# Reshaping an antibody Fv against KhpA

The antibody covers a mostly helical face of the bacterial RNA-binding protein KhpA. The N-terminal helix and a later helix supply hydrophobic side chains, with charged residues and exposed backbone around them.

Target sequence: MKELIEYIAASLVDDPTQVRVRQEWVGGKARLELWVAKEDMGRIIGKSGRVANAMRVLLRVAAAREGKQATLDVMEPR

Starting Fv: VH: EVQLQQSGADLVKPGASVKLSCTASGFTSTFGIIHWVKQRPEQGLEWIGRIRLDTGYTKYDPKFQGKATITTDTSSNTAYLQLSSLTSEDTAVYYCASLVLDPDGLKDYWGQGTSVTVSS VL: DIQMTQSPASLSASVGETVTITCRASGNIRSFLAWYQQKQGKSPQLLVYSASLLADGVPSRFSGSGSGTQYSLKINSLQPEDFGSYYCQHIYGTSPTFGGGTKLEIK

A model of the two together, with the target as the first chain:
């Protein structure tokens, strides 16, 4: 799950070196947190959030294959 | 079902330009990115660049800046690769490709390739 | 710029054998690496992404491994349909770069 989101995010951004994903377990669900460069936020979110939502759908499908639930948060840059 | 259909083979003269097309069908354009890849005869793969179909936003390999221009027509779900100032080094098969979510995981789709031959 | 060095350039093996193809990156690419198969006369096809994750529909006899600068593709129990060329690609940097390729010939 983490590696899937990292790869997709890296493929979408201009600076893949700043792509970071942290995965934590909260109440039996996986919480994935995604960081990208400040300049890449628009590319990751997309118009009306469509790109971020596509990644959430992909994560949900991947998690379901493992019998799990997962959420994705796109974190604010520093 | 996702398909990427590329334009037909082209024989062109040095110094001319050529414009190749790649039409996507059968997917929702969830990511909507078309990549272009070059393969010279008996050689490996070279990434040229990519375009987002919904915005026209592009990124290029520095080697192809000035050589390649990638554009899109969102009404027909088509990406274009234009190659300018053709030389024998541009003789190659050119592929388009995209990443797509399938129910069972990440999958790529490739066009069939377009052969460009540059000869005097 | 991160360069990929892929080895071997060519490899012959018999059906049923296990082979390993390697890629070395000139700098740490954090497992942002893919493996592609290209059968003769065909378009490339993704086998592995993120160094170790199989793409949809790829048989389990394929496996990827590695981290940092060293990565491998392993093919267990070679089948006749595995003949072709294999390429690694990083997507960590200004421009994705392919390795030089490995031509796999089945004896």
């Amino acid at each position: 799950m983490k590696e899937l989101i990292e790869y997709i995010a890296a493929s979408l951004v201009d600076d893949p070196t700043q792509v970071r994903v942290r995965q934590e377990w909260v109440g039996g669900k996986a919480r994935l947190e995604l960081w990208v460069a400040k300049e890449d936020m628009g590319r990751i979110i997309g118009k009306s959030g469509r790109v971020a939502n596509a990644m959430r759908v992909l994560l949900r499908v991947a998690a379901a294959r493992e019998g799990k639930q997962a959420t994705l948060d796109v974190m604010e840059p520093r | 079902e996702v398909q990427l259909q590329q334009s037909g083979a082209d024989l062109v003269k040095p110094g001319a330009s050529v414009k190749l097309s790649c039409t996507a069908s059968g997917f929702t354009s969830t990511f909507g990115i078309i990549h272009w890849v070059k393969q010279r005869p008996e050689q490996g793969l070279e990434w040229i660049g990519r375009i987002r179909l919904d915005t026209g936003y592009t990124k290029y390999d520095p080697k192809f800046q000035g050589k390649a221009t990638i554009t899109t027509d969102t009404s027909s779900n088509t990406a274009y690769l234009q190659l300018s100032s053709l030389t024998s080094e541009d003789t190659a098969v050119y592929y388009c490709a995209s990443l797509v979510l399938d129910p069972d995981g990440l999958k790529d789709y490739w066009g069939q390739g377009t052969s460009v031959t540059v000869s005097s | 710029d991160i360069q990929m060095t892929q080895s071997p350039a060519s490899l012959s093996a018999s059906v049923g054998e296990t082979v390993t193809i390697t890629c070395r990156a000139s700098g740490n690419i954090r497992s942002f690496l893919a493996w592609y198969q290209q059968k003769q006369g065909k378009s490339p096809q993704l086998l592995v992404y993120s160094a170790s994750l199989l793409a949809d529909g790829v048989p389990s006899r394929f496996s990827g491994s590695g981290s940092g600068t060293q990565y491998s593709l392993k093919i267990n129990s070679l089948q006749p349909e595995d003949f072709g060329s294999y390429y690694c690609q990083h997507i960590y940097g200004t421009s994705p770069t392919f390795g030089g390729g490995t031509k796999l010939e089945i004896k």

Antibody residues carry H: or L: for the heavy or light chain, and unprefixed residues belong to KhpA. Numbering is sequential along each chain. All structures and binding effects here come from computation rather than measurement. Each variant is built on the best design so far, the incumbent, and compared with it.

## H:Ile33Val, H:Lys59Arg, H:Leu101Trp and L:Tyr92Gln

Together, these substitutions are predicted to destabilize the complex. In CDR-H3, the tryptophan reaches beyond Leu58 to Leu4, Tyr7 and Ile8, while H:Arg59 forms a salt bridge with Asp14. However, H:Val33 only grazes Leu12, L:Gln92 gives up Pro16, and L:Arg30 loses its bridge to Glu6. No single substitution can be blamed, and none is kept.

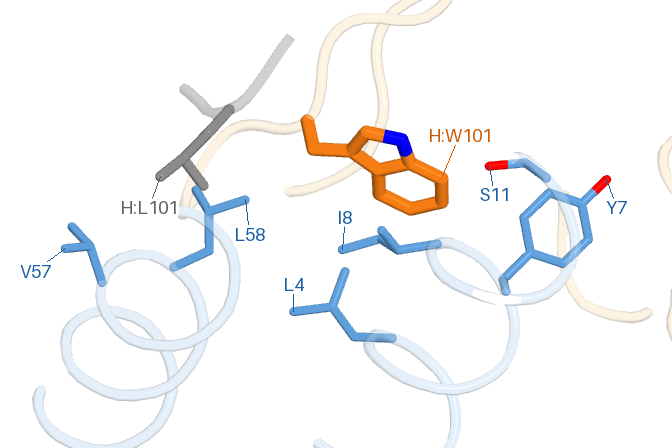
H:Leu101Trp, with the old side chain gray, the new one orange, and target residues including Leu4, Tyr7, Ile8 and Leu58 blue. Dashes in these pictures mark polar contacts in a single prediction; the text goes by what most predictions agree on, which may be fewer bonds.

## H:Thr30Arg

With H:Thr30Arg, the modelled interface is about as good as the incumbent's, which stays. This CDR-H1 position trades packing against Ala54 for packing against Arg50, and neighbouring H:Phe31 leaves Leu12, apparently an even exchange.

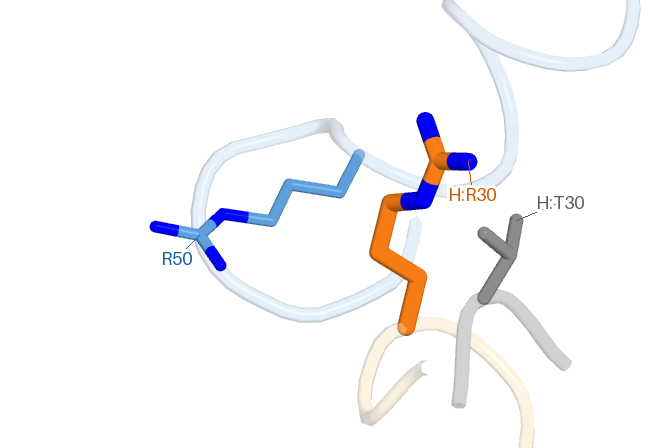
H:Thr30Arg near Arg50, with the old binder superposed on the new pose.

## H:Leu99Asp

Carrying H:Leu99Asp, the Fv is expected to bind much as before. The CDR-H3 leucine only brushes Tyr7 and Ser11, so there is probably little to lose. The aspartate finds no lasting partner, H:Leu106 comes off Tyr7, and the substitution is dropped.

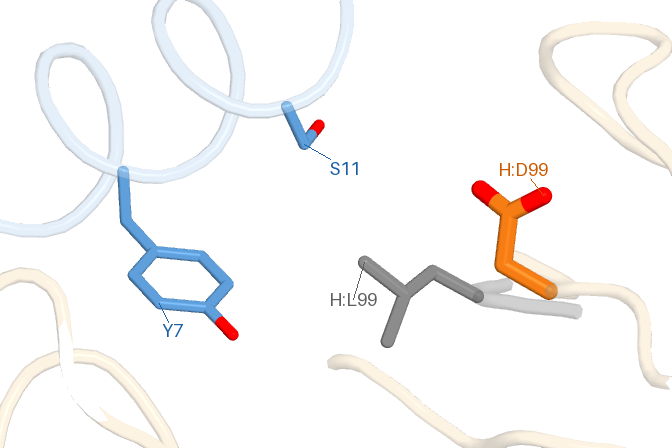
H:Leu99Asp with Tyr7 and Ser11.

## L:Arg30Tyr and L:Tyr92Met

In this double mutant, predicted binding is greatly diminished. L:Arg30 in CDR-L1 normally bridges to Glu6 and hydrogen bonds to the backbone of Thr17 and Val19, while L:Tyr92 in CDR-L3 rests on Pro16 and Thr17. Neither replacement holds a contact, and the pose shifts, suggesting that one or both original residues help position the Fv.

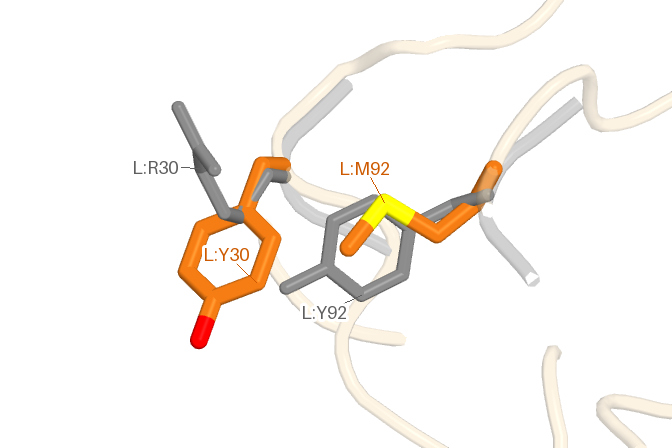
L:Arg30Tyr and L:Tyr92Met, with the old binder superposed on the new pose and no target residue near enough to draw.

## L:Arg30Val

The L:Arg30Val variant is predicted to bind more weakly than the incumbent. Valine has neither the reach nor the polar groups of arginine, and all its predecessor's contacts disappear, as does the distant bridge from H:Asp104 to Arg65. The arginine therefore seems valuable in itself, despite lying near the like-charged Arg20.

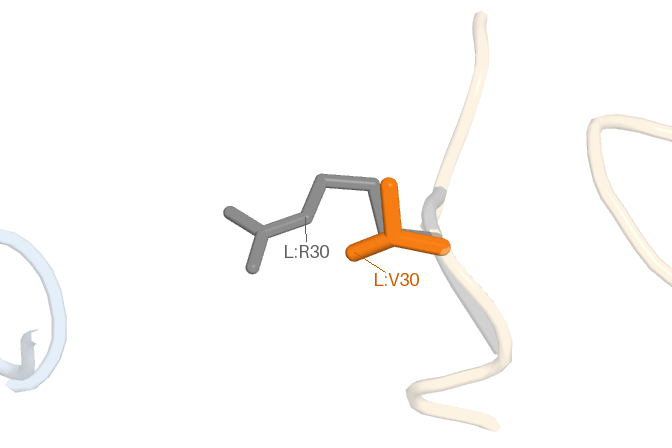
L:Arg30Val, with the old binder overlaid on the new pose and no target residue within drawing range.

## H:Ile33Val

On its own, H:Ile33Val leaves the computed stability of the complex essentially unchanged. Shortening this CDR-H1 side chain by one carbon removes its contact with Leu12, which appears dispensable. The starting design remains the incumbent.

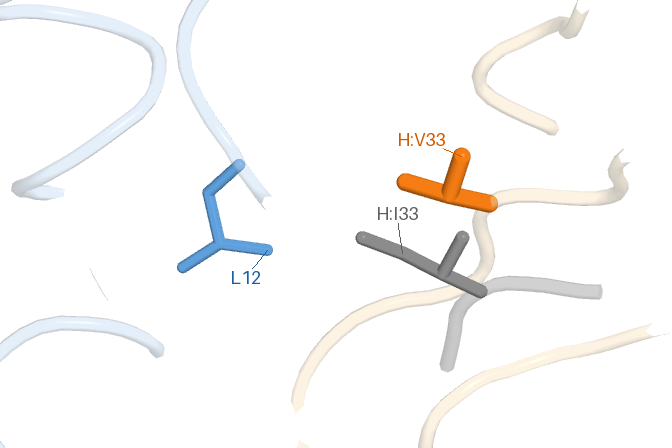
H:Ile33Val with Leu12.

## H:Thr55Asp and H:Asp102Asn

This pair gives a predicted interface better than the incumbent's, and both are carried forward. Position H:55 in CDR-H2 has no persistent contact before or after, and H:Asn102 merely skims Leu58, where the aspartate had no steady partner. The contacts do not explain the gain.

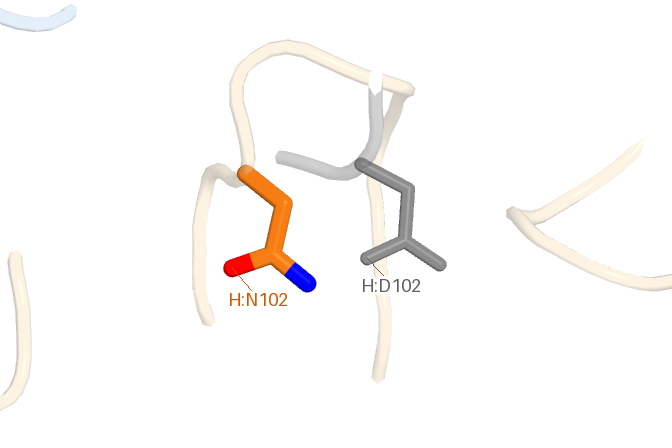
H:Asp102Asn, with no target residue close enough to show.

## H:Leu101Ile and H:Pro103Gly

With these CDR-H3 substitutions, the Fv is expected to bind about as readily as before, and neither is adopted. Isoleucine retains Ala54 and Leu58 but releases Ile8 and Met55. Glycine keeps only Val61 of the proline's glancing contacts. The loop seems to tolerate some loss of packing.

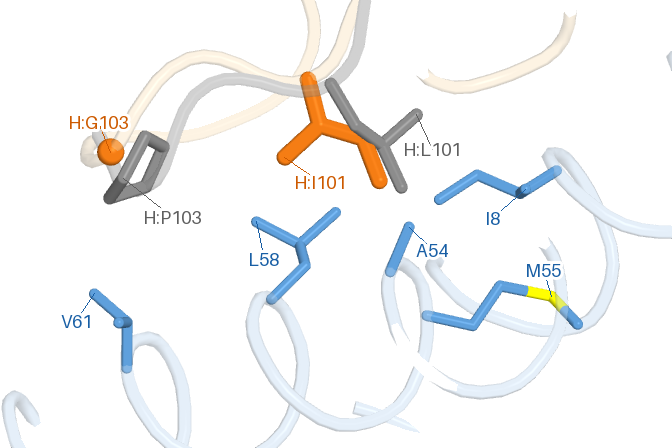
H:Leu101Ile and H:Pro103Gly with Ile8, Ala54, Met55, Leu58 and Val61.

## H:Tyr57Phe, L:Arg30Lys, L:Ser50Ala and L:Tyr92His

Modelled binding is diminished in this mutant. Removing hydroxyls costs H:57 its hydrogen bonds to Asp14 and Arg43, and L:50 its bond to the Glu3 backbone, although both still pack. L:His92 loses Pro16. L:Lys30 preserves the charge but none of arginine's contacts, hinting that the guanidinium group matters, though the penalty cannot be apportioned.

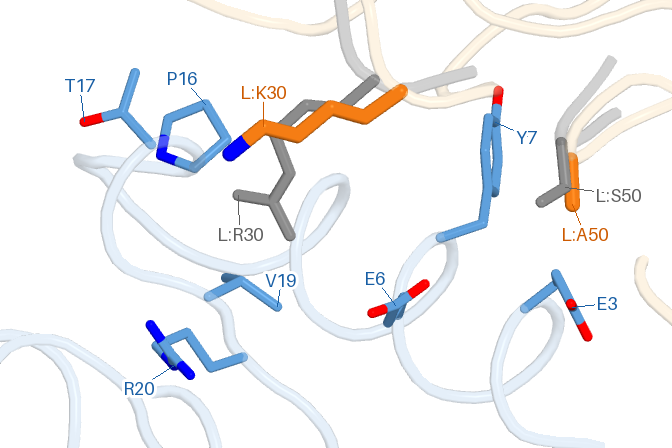
L:Arg30Lys and L:Ser50Ala with target residues including Glu3, Glu6, Tyr7, Val19 and Arg20.

## H:Arg52Tyr

The H:Arg52Tyr variant is predicted to bind more strongly and becomes the incumbent. By this stage, the CDR-H2 arginine makes only marginal contact with Arg43. Tyrosine lies against that residue and hydrogen bonds to the Leu12 backbone, plausibly replacing like-charge repulsion with useful packing. Nearby, H:Lys59 gains a salt bridge to Asp14, while H:Arg50 loses its bond to the Ser11 backbone.

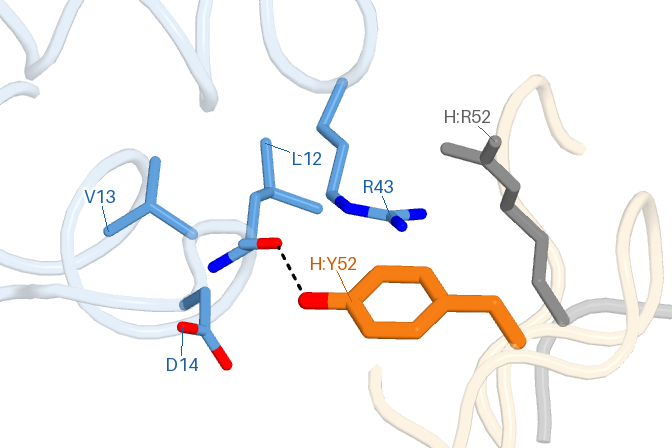
H:Arg52Tyr with Leu12, Val13, Asp14 and Arg43.

## L:Ser50Tyr

L:Ser50Tyr is computed to destabilize the complex. This CDR-L2 position keeps its packing against Glu3 and Tyr7 but swaps a hydrogen bond to the Glu3 backbone for one to Glu6. Meanwhile L:Phe32 loses Pro16 and L:Leu53 loses Leu4, so the larger ring may be crowding its neighbours.

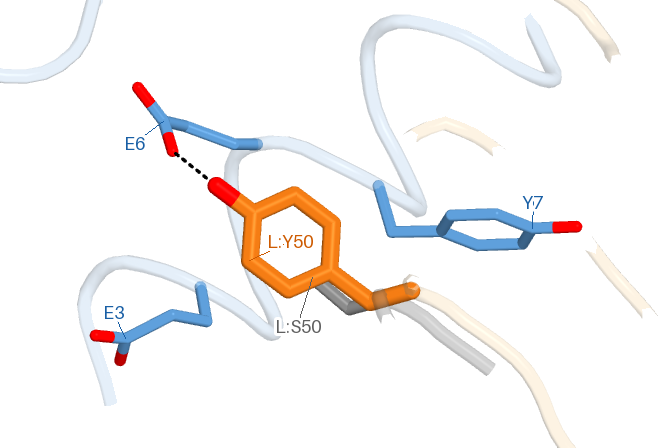
L:Ser50Tyr with Glu3, Glu6 and Tyr7.

## L:Leu53Phe and L:Tyr92Phe

The predicted interface with both phenylalanines roughly equals the incumbent's, and they are set aside. L:Phe53 holds Leu4 but lets go of Glu3. L:Phe92 covers Pro16 and Thr17 as tyrosine does, suggesting that the ring suffices for those contacts.

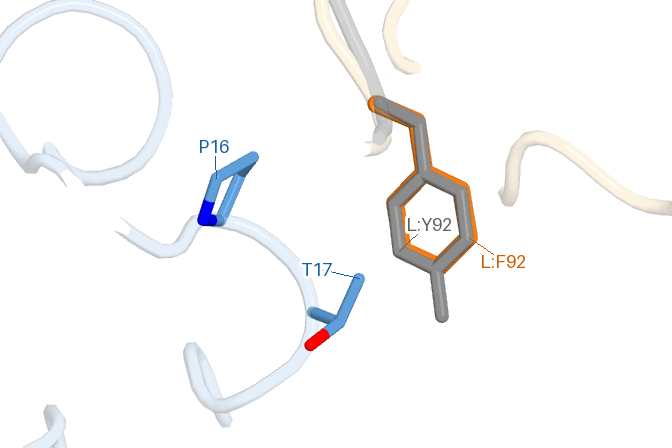
L:Tyr92Phe with Pro16 and Thr17.

## H:Phe31Asp, H:Tyr57Lys, H:Leu101Val and L:Phe32Leu

With this set, the Fv is expected to bind more readily, and all four pass into the incumbent. H:Asp31 abandons Leu12 and Val51, H:Val101 retains only Ile8, and L:Leu32 exchanges Pro16 for Tyr7. H:Lys57 replaces tyrosine's hydrogen bond to Asp14 with a salt bridge, and H:Asp54 now pairs with Arg43, though L:Arg30 loses its bridge to Glu6. Better charge pairing around CDR-H2 may outweigh the lost packing, but no substitution is tested alone.

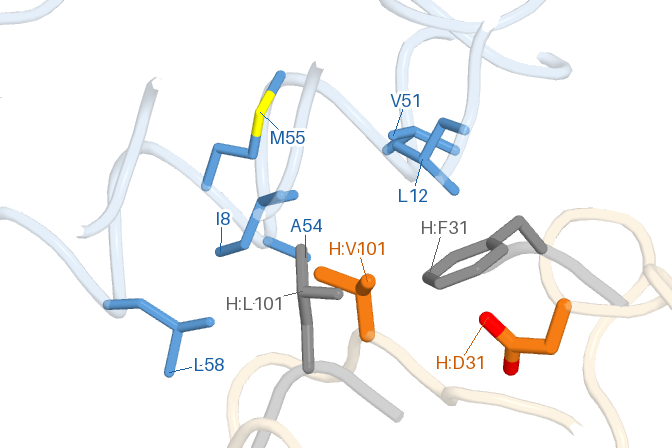
H:Leu101Val and H:Phe31Asp with Ile8, Leu12, Val51, Ala54, Met55 and Leu58.

## H:Asp55Ala and L:Leu32Trp

These two substitutions destabilize the modelled complex. In the incumbent, H:Asp55 now forms a salt bridge with Arg43, which alanine cannot sustain. The tryptophan hydrogen bonds to Glu6 and reaches Val19 but leaves Tyr7, as does H:Leu99. Either the missing charge or the added bulk could be responsible.

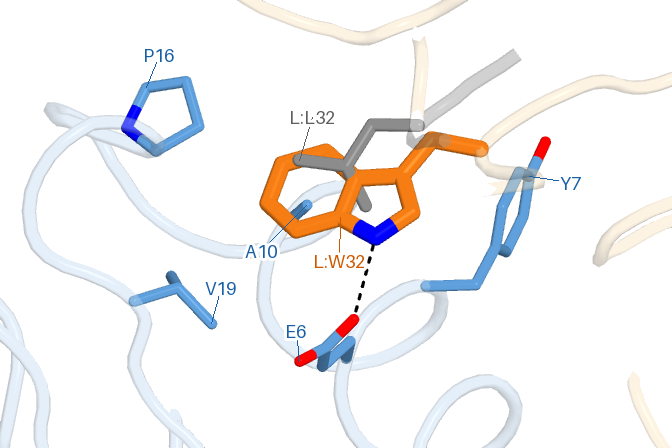
L:Leu32Trp with Glu6, Tyr7, Ala10, Pro16 and Val19.

## L:Tyr92Phe

Taken alone, L:Tyr92Phe gives a computed interface on a par with the incumbent's. Phenylalanine keeps Thr17 and picks up Pro16. The hydroxyl appears unnecessary, but removing it brings no clear gain, so tyrosine stays.

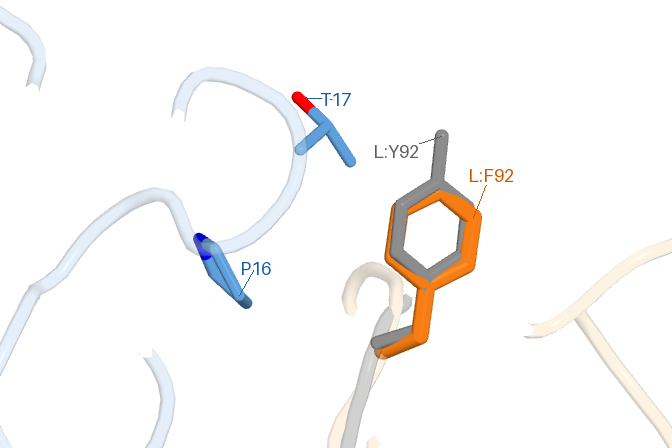
L:Tyr92Phe beside Pro16 and Thr17.

## L:Arg30Val and L:Leu53Tyr

Bearing this pair, the Fv is predicted to bind less readily. Valine forfeits the arginine's hydrogen bond to the Val19 backbone. L:Tyr53 keeps Leu4, loses Glu3 and bonds to the Met1 backbone. The earlier result for L:Arg30Val makes it the likelier cause, without clearing the tyrosine.

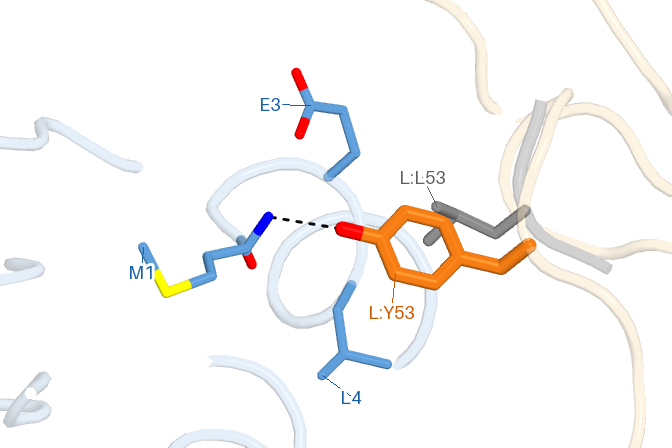
L:Leu53Tyr with Met1, Glu3 and Leu4.

## H:Ser29Asn, H:Arg50Leu, L:Leu33Asp and L:Tyr49Trp

Predicted binding is diminished in this mutant, so the incumbent stands. H:Asn29 settles against the target's Arg50, and the framework residue L:Trp49 adds Ile8 to its contacts with Leu4 and Tyr7. However, H:Leu50 loses the salt bridge to Asp14, and H:Asp54 parts from Arg43. Position L:33 only grazes Tyr7 either way, but it usually faces the domain core, where aspartate could be costly.

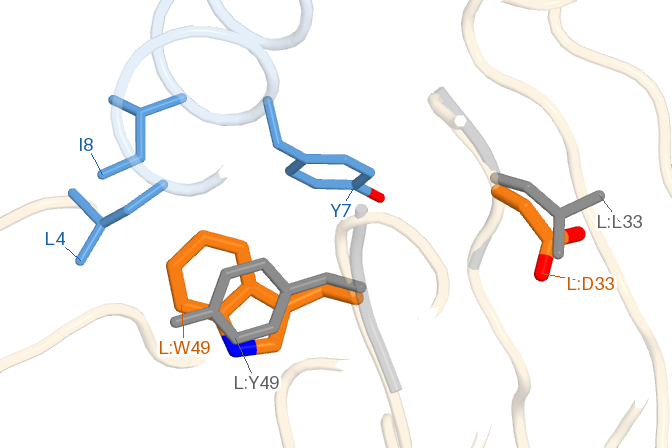
L:Tyr49Trp and L:Leu33Asp with Leu4, Tyr7 and Ile8.

## The resulting Fv and the KhpA surface

The best design combines H:Phe31Asp, H:Arg52Tyr, H:Thr55Asp, H:Tyr57Lys, H:Leu101Val, H:Asp102Asn and L:Phe32Leu. It is predicted to bind far better than the starting Fv, and its interface is modelled with confidence.

Final Fv: VH: EVQLQQSGADLVKPGASVKLSCTASGFTSTDGIIHWVKQRPEQGLEWIGRIYLDDGKTKYDPKFQGKATITTDTSSNTAYLQLSSLTSEDTAVYYCASLVVNPDGLKDYWGQGTSVTVSS VL: DIQMTQSPASLSASVGETVTITCRASGNIRSLLAWYQQKQGKSPQLLVYSASLLADGVPSRFSGSGSGTQYSLKINSLQPEDFGSYYCQHIYGTSPTFGGGTKLEIK

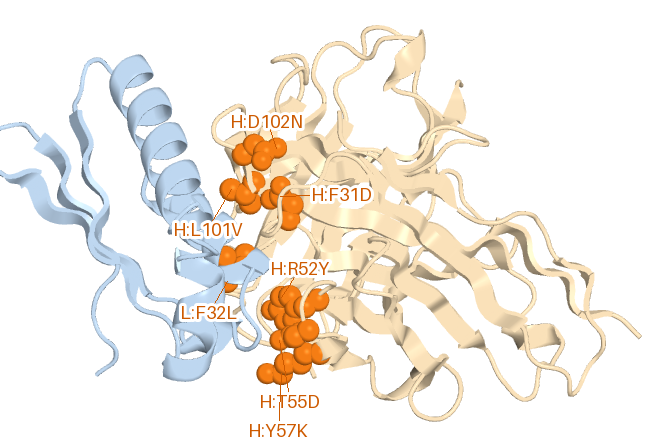
The final complex, with KhpA pale blue, the Fv pale orange, and side chains that differ from the start as orange spheres.

The predictions favor a CDR-H2 that complements both Asp14 and Arg43. Basic residues at H:50 and H:57 pair with the aspartate, and acidic ones at H:54 and H:55 pair with the arginine. Tyrosine at H:52, the only gain traced to a single substitution, lies against Arg43 while bonding to target backbone.

Along the N-terminal helix, they favor aliphatic packing from H:Val101, H:Leu106, L:Leu32 and L:Ile91, alongside the ring of L:Tyr49. They also prefer a small hydrogen bond donor at L:50 and arginine at L:30 to reach the Val19 backbone. Either tyrosine or phenylalanine serves at L:92.

The models argue against replacing L:Arg30, since every variant without it fares worse, and against tyrosine at L:50. Less directly, they discourage breaking the CDR-H2 salt bridges or adding tryptophan along the helix, both tested only in combination. On this surface, a larger side chain with more contacts does not reliably improve predicted binding.